How can a small protein grip a surface where oily methionine, leucine and isoleucine side chains lie among acidic groups and exposed backbone? Covering the oily parts is generally favorable, but polar groups that lose their water need new partners. This is the problem posed to a 69-residue minibinder by a lysozyme inhibitor LprI family protein from Aliarcobacter. All structures and binding outcomes here are computed, not measured.

Target sequence: MNRNILILGFTFLIATSSYALDCENAMDTYSLKECAKIDYDKADKKLNKTYKQVMSLLDDEGKELLKKSQRAWITFRDLNAEFQSDSMRGGTGQGLIYTSILTEMTIEREKELSIKLNQ

Starting binder: MDFDKDPEKAFEYYKKIAEEKGPEAAKVLSKLFEFVKNLSKRYSPKRKVGIIRLLAEELLEKLEKEEKQ

Modelled complex:
């Protein structure tokens, strides 16, 4: 009985301690930065999943074209985010804008690649 | 603040502060608002207000320091 109660209590505490962070209501600097990172991680994970799925559909030549285009896109993505965030150079807001641009570009790239999954 | 879920009111609040500092500050704030509006279409109103506050306060502080130099 006590062991089962502790397991349930531990699970409940882990769930609550995992996230008091509420991105719908994020307004303070810490929450805004963490939520931007969460948004990026989600978009990146989805892009990686779609990339692997598309890769599995391609022959060797198609795989090589996708690899090359993805590497070039990553370089462009990072440089564009740096450029778009430069107006906030030296401030806390630079990182927020940088991560937000990465997120938007990653969402759009996933949509672009996912077209191959519907063909 | 009175505008914790109204991004347009948050922008107008900071725009008035920027106008008191001069037309260049007001111009910079207007560009910031357009950027946030386009970037944050997926964000809740409260999150938009938080972003506007963070970025506007940093830009206004930066401009104030440049005026003193």
């Amino acid at each position: 009985m006590n062991r089962n109660i502790l397991i349930l209590g531990f699970t409940f505490l882990i769930a609550t301690s995992s996230y008091a962070l509420d991105c719908e209501n994020a307004m303070d600097t810490y929450s805004l930065k963490e939520c931007a990172k969460i948004d990026y991680d989600k978009a990146d994970k989805k892009l990686n999943k779609t990339y692997k799925q598309v890769m599995s559909l391609l022959d060797d030549e198609g795989k090589e074209l996708l690899k090359k285009s993805q590497r070039a896109w990553i370089t462009f993505r990072d440089l564009n985010a740096e450029f778009q965030s430069d107006s906030m150079r030296g401030g806390t807001g630079q990182g927020l804008i940088y991560t937000s641009i990465l997120t938007e570009m990653t969402i759009e790239r996933e949509k672009e690649l996912s077209i191959k999954l519907n063909q | 603040m009175d505008f914790d879920k109204d991004p347009e009111k948050a922008f107008e609040y900071y725009k008035k502060i920027a106008e008191e500092k001069g037309p260049e500050a007001a111009k910079v704030l207007s560009k910031l608002f357009e950027f946030v509006k386009n970037l944050s279409k997926r964000y809740s109103p409260k999150r938009k207000v938080g972003i506007i506050r963070l970025l506007a306060e940093e830009l206004l502080e930066k401009l104030e320091k440049e005026e003193k130099q």

Each mutant is made from and compared with the incumbent, the best design so far, and its mutations are kept only if it does better.

What do L55Y and L59I, both in helix 3, do to the starting binder?

Predicted binding is reduced. Ile59 keeps leucine's contact with target Met88, but Tyr55 trades Met88 for target Leu96, which binder Ile51 no longer touches. The larger ring may disturb neighboring packing.

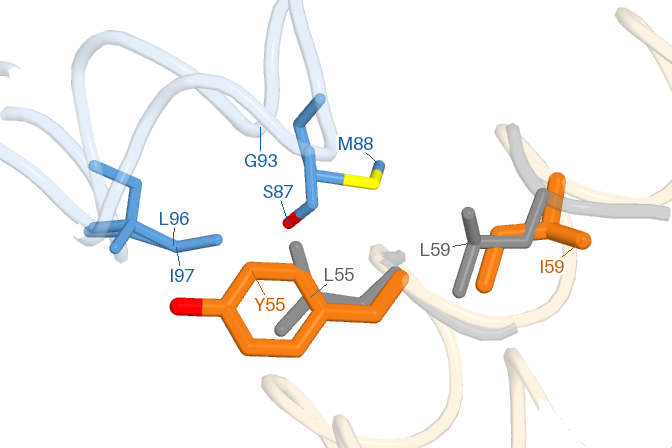
L55Y and L59I near target Met88, Leu96 and Ile97, with old side chains gray, new ones orange and target residues blue. These views use one predicted model apiece and draw its polar contacts as dashes; the text follows the consensus of the predictions, so the two can differ.

How does the binder fare with R47A and L54M in the same helix?

It is far less likely to bind, by the model. In the incumbent, Arg47 forms a salt bridge with target Asp39, and Leu54 rests against target Thr29 and Leu32. The mutant cannot be placed reliably, so its contacts are unknown.

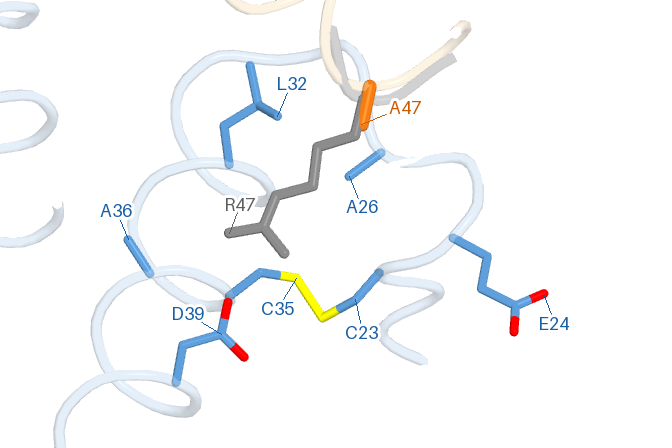
The R47A site near target Cys35 and Asp39.

What if R47K is paired with R53E, also in helix 3?

Computed binding goes down sharply. Lys47 keeps the positive charge but leaves target Cys35 and Asp39 for Leu32 and the Cys23 backbone, while binder Arg42 picks up Asp39. Position 53 only grazes target Met27 either way. Arginine's reach may matter, though the charge reversal could also contribute.

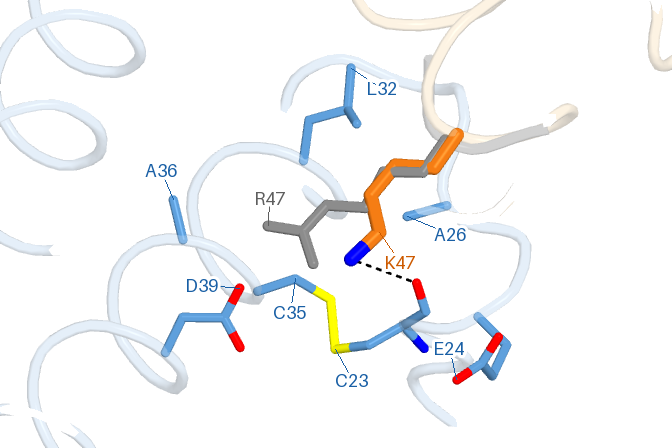
R47K among target Cys23, Leu32, Cys35 and Asp39.

What comes of combining the loop mutation R42M with L55Y?

The pair is predicted to be very damaging. Met42 still touches target Ile107 but cannot form arginine's salt bridge to Glu104. New hydrogen bonds, from binder Ser40 to Glu104 and from Tyr55 to target Ser87, apparently do not compensate.

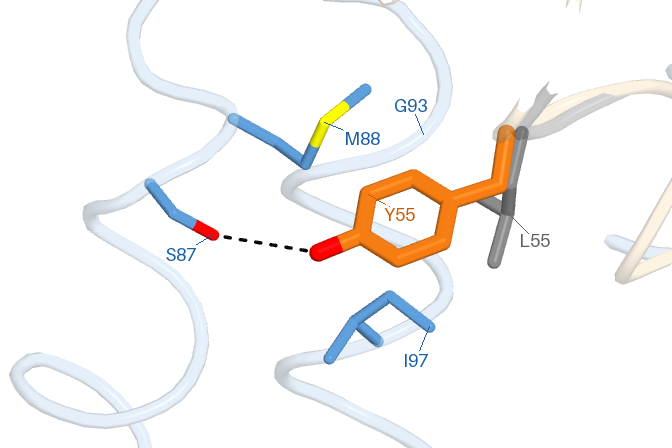
L55Y beside target Ser87, Met88 and Ile97.

And L39I in helix 2, together with L59K?

Predicted binding is improved, and this mutant becomes the incumbent. Branched Ile39 keeps target Ser100 and adds Ile101, while binder Phe35 gains target Gln84. Lys59 still lies against target Met88 and also hydrogen-bonds to the Ser87 backbone, as suits a long carbon chain with a polar tip. Either mutation could account for the gain.

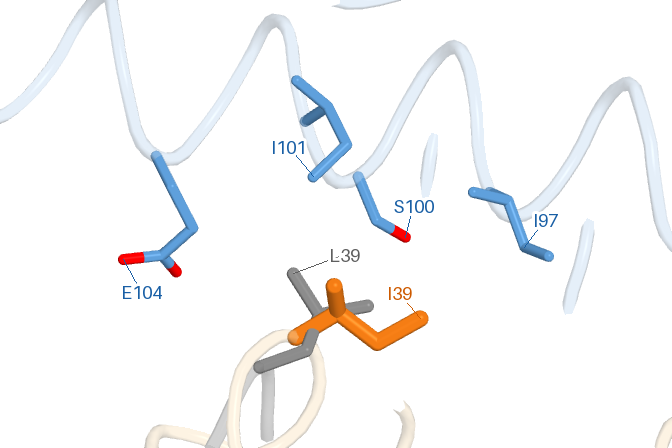
L39I facing target Ile97, Ser100 and Ile101.

How does this incumbent respond to R42F and, in helix 3, K62R?

Computed binding falls steeply. Phe42 retains target Ile107 but gives up salt bridges to Glu104 and Glu108, suggesting that a neutral ring suits this acidic patch poorly. Helix 2 also loses some packing, although Arg62 gains hydrogen bonds to the target backbone at Met88 and Arg89.

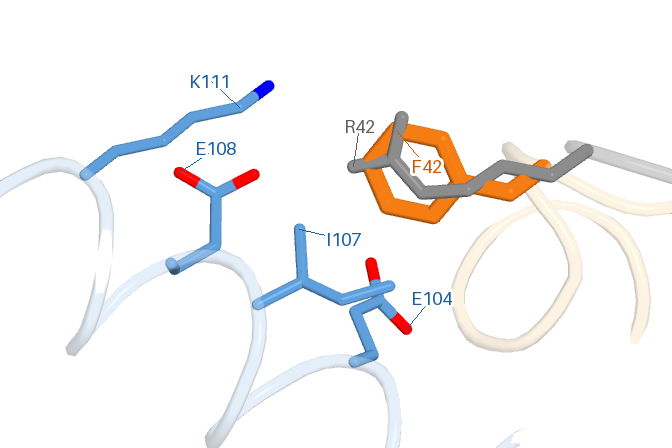
R42F near target Glu104, Ile107 and Glu108.

What happens when R47A comes with R53T?

The combination is computed to be highly unfavorable. It removes the side chains that pair with target Asp39 and, in this incumbent, hydrogen-bond to the backbone of target Met27. Those losses are plausible causes, but no dependable bound structure emerges to confirm them.

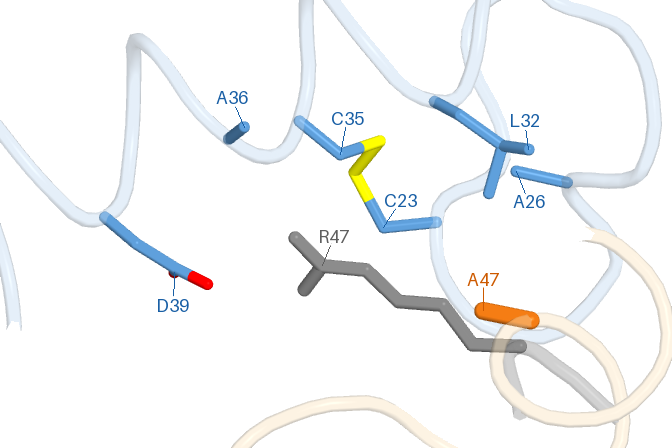
The R47A site with target Leu32, Cys35 and Asp39.

What about the loop mutation K41Q alongside K62R?

Predicted binding is essentially unchanged, so neither is kept. Gln41 replaces a salt bridge to target Glu104 with a hydrogen bond, and Arg62 again reaches the backbone of target Met88 and Arg89. This tolerance hints that R42F was the costlier half of its pairing with K62R.

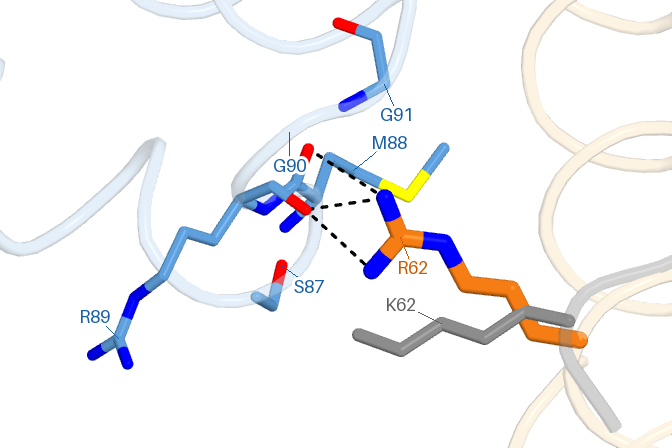
K62R beside target Met88 and Arg89.

Where do F35L in helix 2 and L55F lead?

They are predicted to be tolerated, and the incumbent stays. The smaller Leu35 keeps target Ile97 but loses Gln84 and Ile101. Phe55 preserves leucine's contacts with target Met88, Gly93 and Ile97 and adds Leu96, so a nonpolar ring seems to fit.

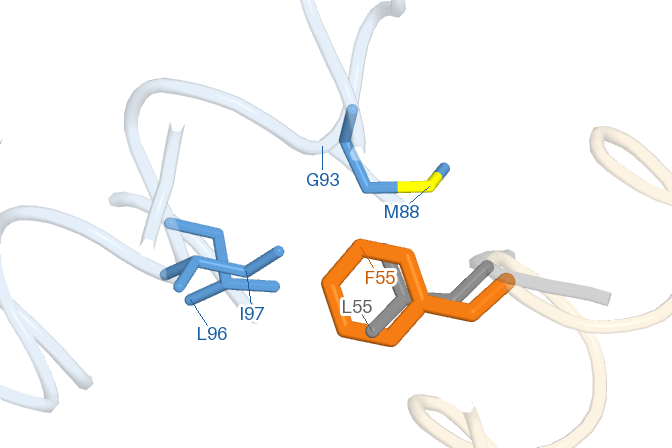
L55F among target Met88, Gly93, Leu96 and Ile97.

What is the effect of Y43W, in the loop, with L55H?

By the model, this mutant is much less likely to bind. Trp43 touches target Ser100 without tyrosine's hydrogen bond. The more polar His55 keeps only target Met88, and binder Leu54 loses target Thr29 and Leu32. Both the missing bond and the thinner packing may contribute.

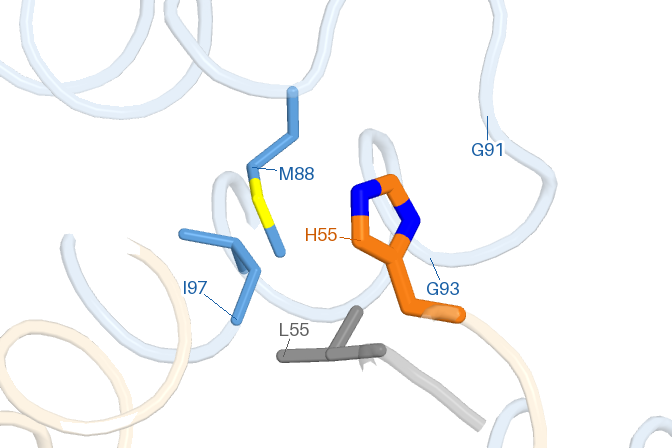
L55H near target Met88, Gly93 and Ile97.

Suppose F35L is joined by L29I, also in helix 2?

Computed binding goes up, and both mutations enter the incumbent. The contacts do not explain why: position 29 has no lasting contact with the target before or after, and Leu35 keeps only target Ile97. An effect on the binder's own fold is possible.

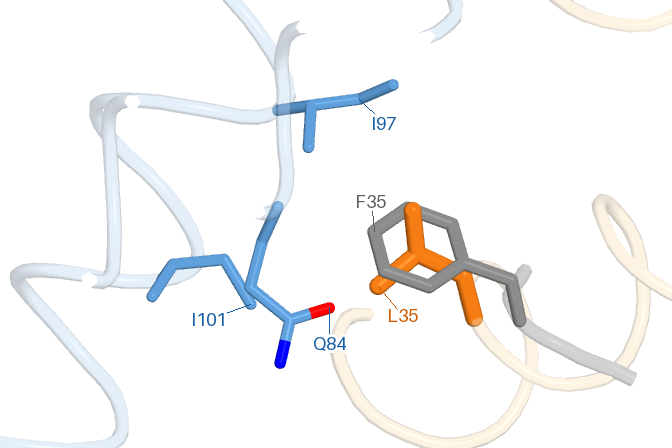
F35L facing target Gln84, Ile97 and Ile101.

How do I39P and K41Q play out?

Predicted binding is greatly reduced. Pro39 loses isoleucine's hold on target Ile97, Ser100 and Ile101. Gln41 shifts to target Thr103 and the Ser100 backbone, and neither it nor binder Arg42 pairs with target Glu104. Proline lacks a backbone amide hydrogen and may distort helix 2 and the following loop.

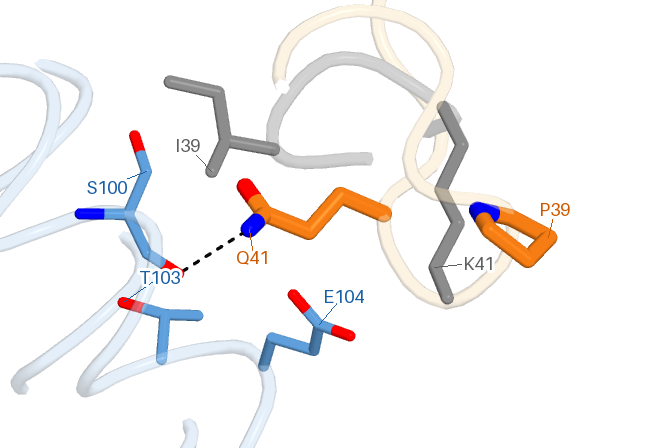
I39P and K41Q near target Ser100, Thr103 and Glu104, with the old binder laid onto the new pose.

What follows from L32M in helix 2 plus K59E?

The pair is computed to be unfavorable. Met32 loses leucine's marginal touch on target Met88. Glu59 still meets Met88, but its carboxylate cannot donate lysine's hydrogen bond to the backbone of target Ser87, which may explain the decline.

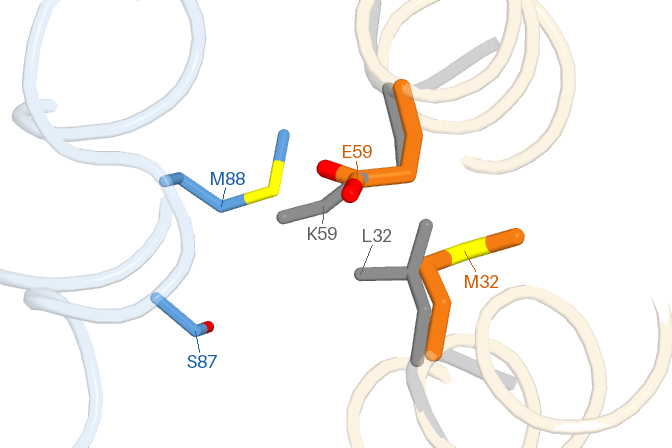
K59E and L32M near target Ser87 and Met88.

What does L35N do in company with L55Y?

Together they are predicted to be severely damaging. Polar Asn35 leaves target Ile97 and only brushes Ser87. Tyr55 adds target Leu96 and hydrogen bonds to the backbone of Gly93 and Ile97. Polar groups may cost more in this oily region than their new bonds repay.

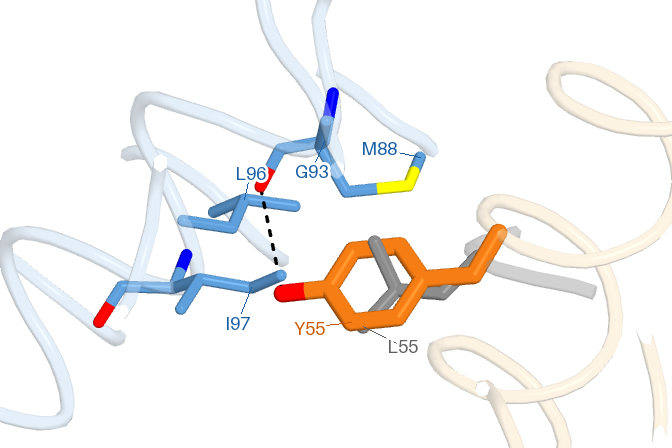
L55Y among target Met88, Gly93, Leu96 and Ile97.

And if the mutations are R47S and K59Q?

Computed binding drops a long way. Short Ser47 bonds to the backbone of target Cys23 and Ala26, leaving Cys35 and Asp39. Gln59 keeps target Met88 but loses the Ser87 bond, and binder Lys41 loses its salt bridge to target Glu104. Backbone bonds seem a poor substitute for these charge pairs.

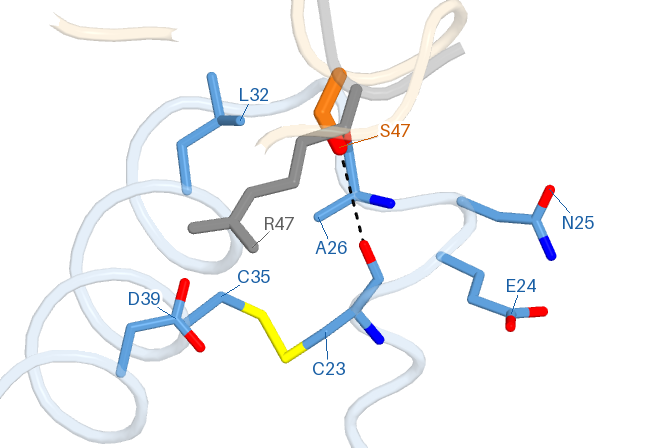
R47S near target Cys23, Ala26, Cys35 and Asp39.

How does R42I fare with E58D in helix 3?

The model makes binding far less likely. Ile42 touches target Asp39 and Ile107 but has no charge for Glu104. Asp58, a carbon shorter than glutamate, keeps target Gly91 but loses Met88 and the backbone hydrogen bonds to Thr92 and Gly93, probably for lack of reach.

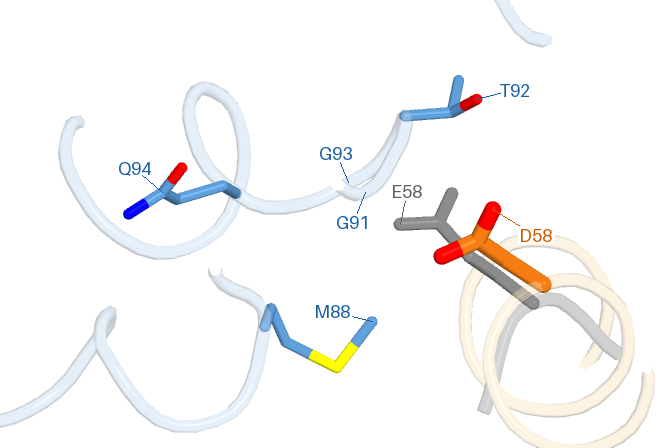
E58D beside target Met88, Gly91, Thr92 and Gly93.

The best design overall carries L29I, F35L, L39I and L59K, and its predicted binding is greatly improved over the start, with a confidently modelled interface.

Final binder: MDFDKDPEKAFEYYKKIAEEKGPEAAKVISKLFELVKNISKRYSPKRKVGIIRLLAEEKLEKLEKEEKQ

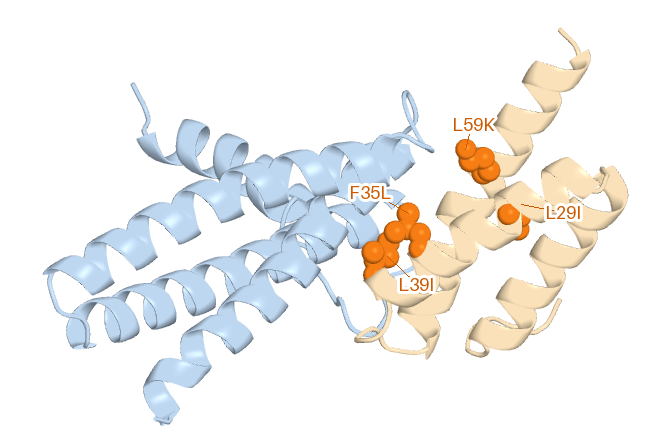
The final complex, with the target pale blue, the binder pale orange and mutated side chains as orange spheres.

What, then, does this target want from a binder?

The predictions favor a nonpolar center, with binder Leu35, Ile39, Ile51 and Leu55 covering target Met88, Leu96, Ile97 and Ile101, and binder Leu54 on target Thr29 and Leu32. Around it they favor long, charged side chains: Arg47 for target Asp39, Arg42 for target Glu104, Glu58 for the target backbone at Thr92 and Gly93, and Lys59 for that at Ser87. Binder positions 41 and 62 appear more forgiving.

They disfavor replacing either arginine, shortening Glu58, or placing proline at 39, an acid at 59, or polar groups at 35 and 55. Because every mutant carries two mutations, these preferences for single positions remain inferences.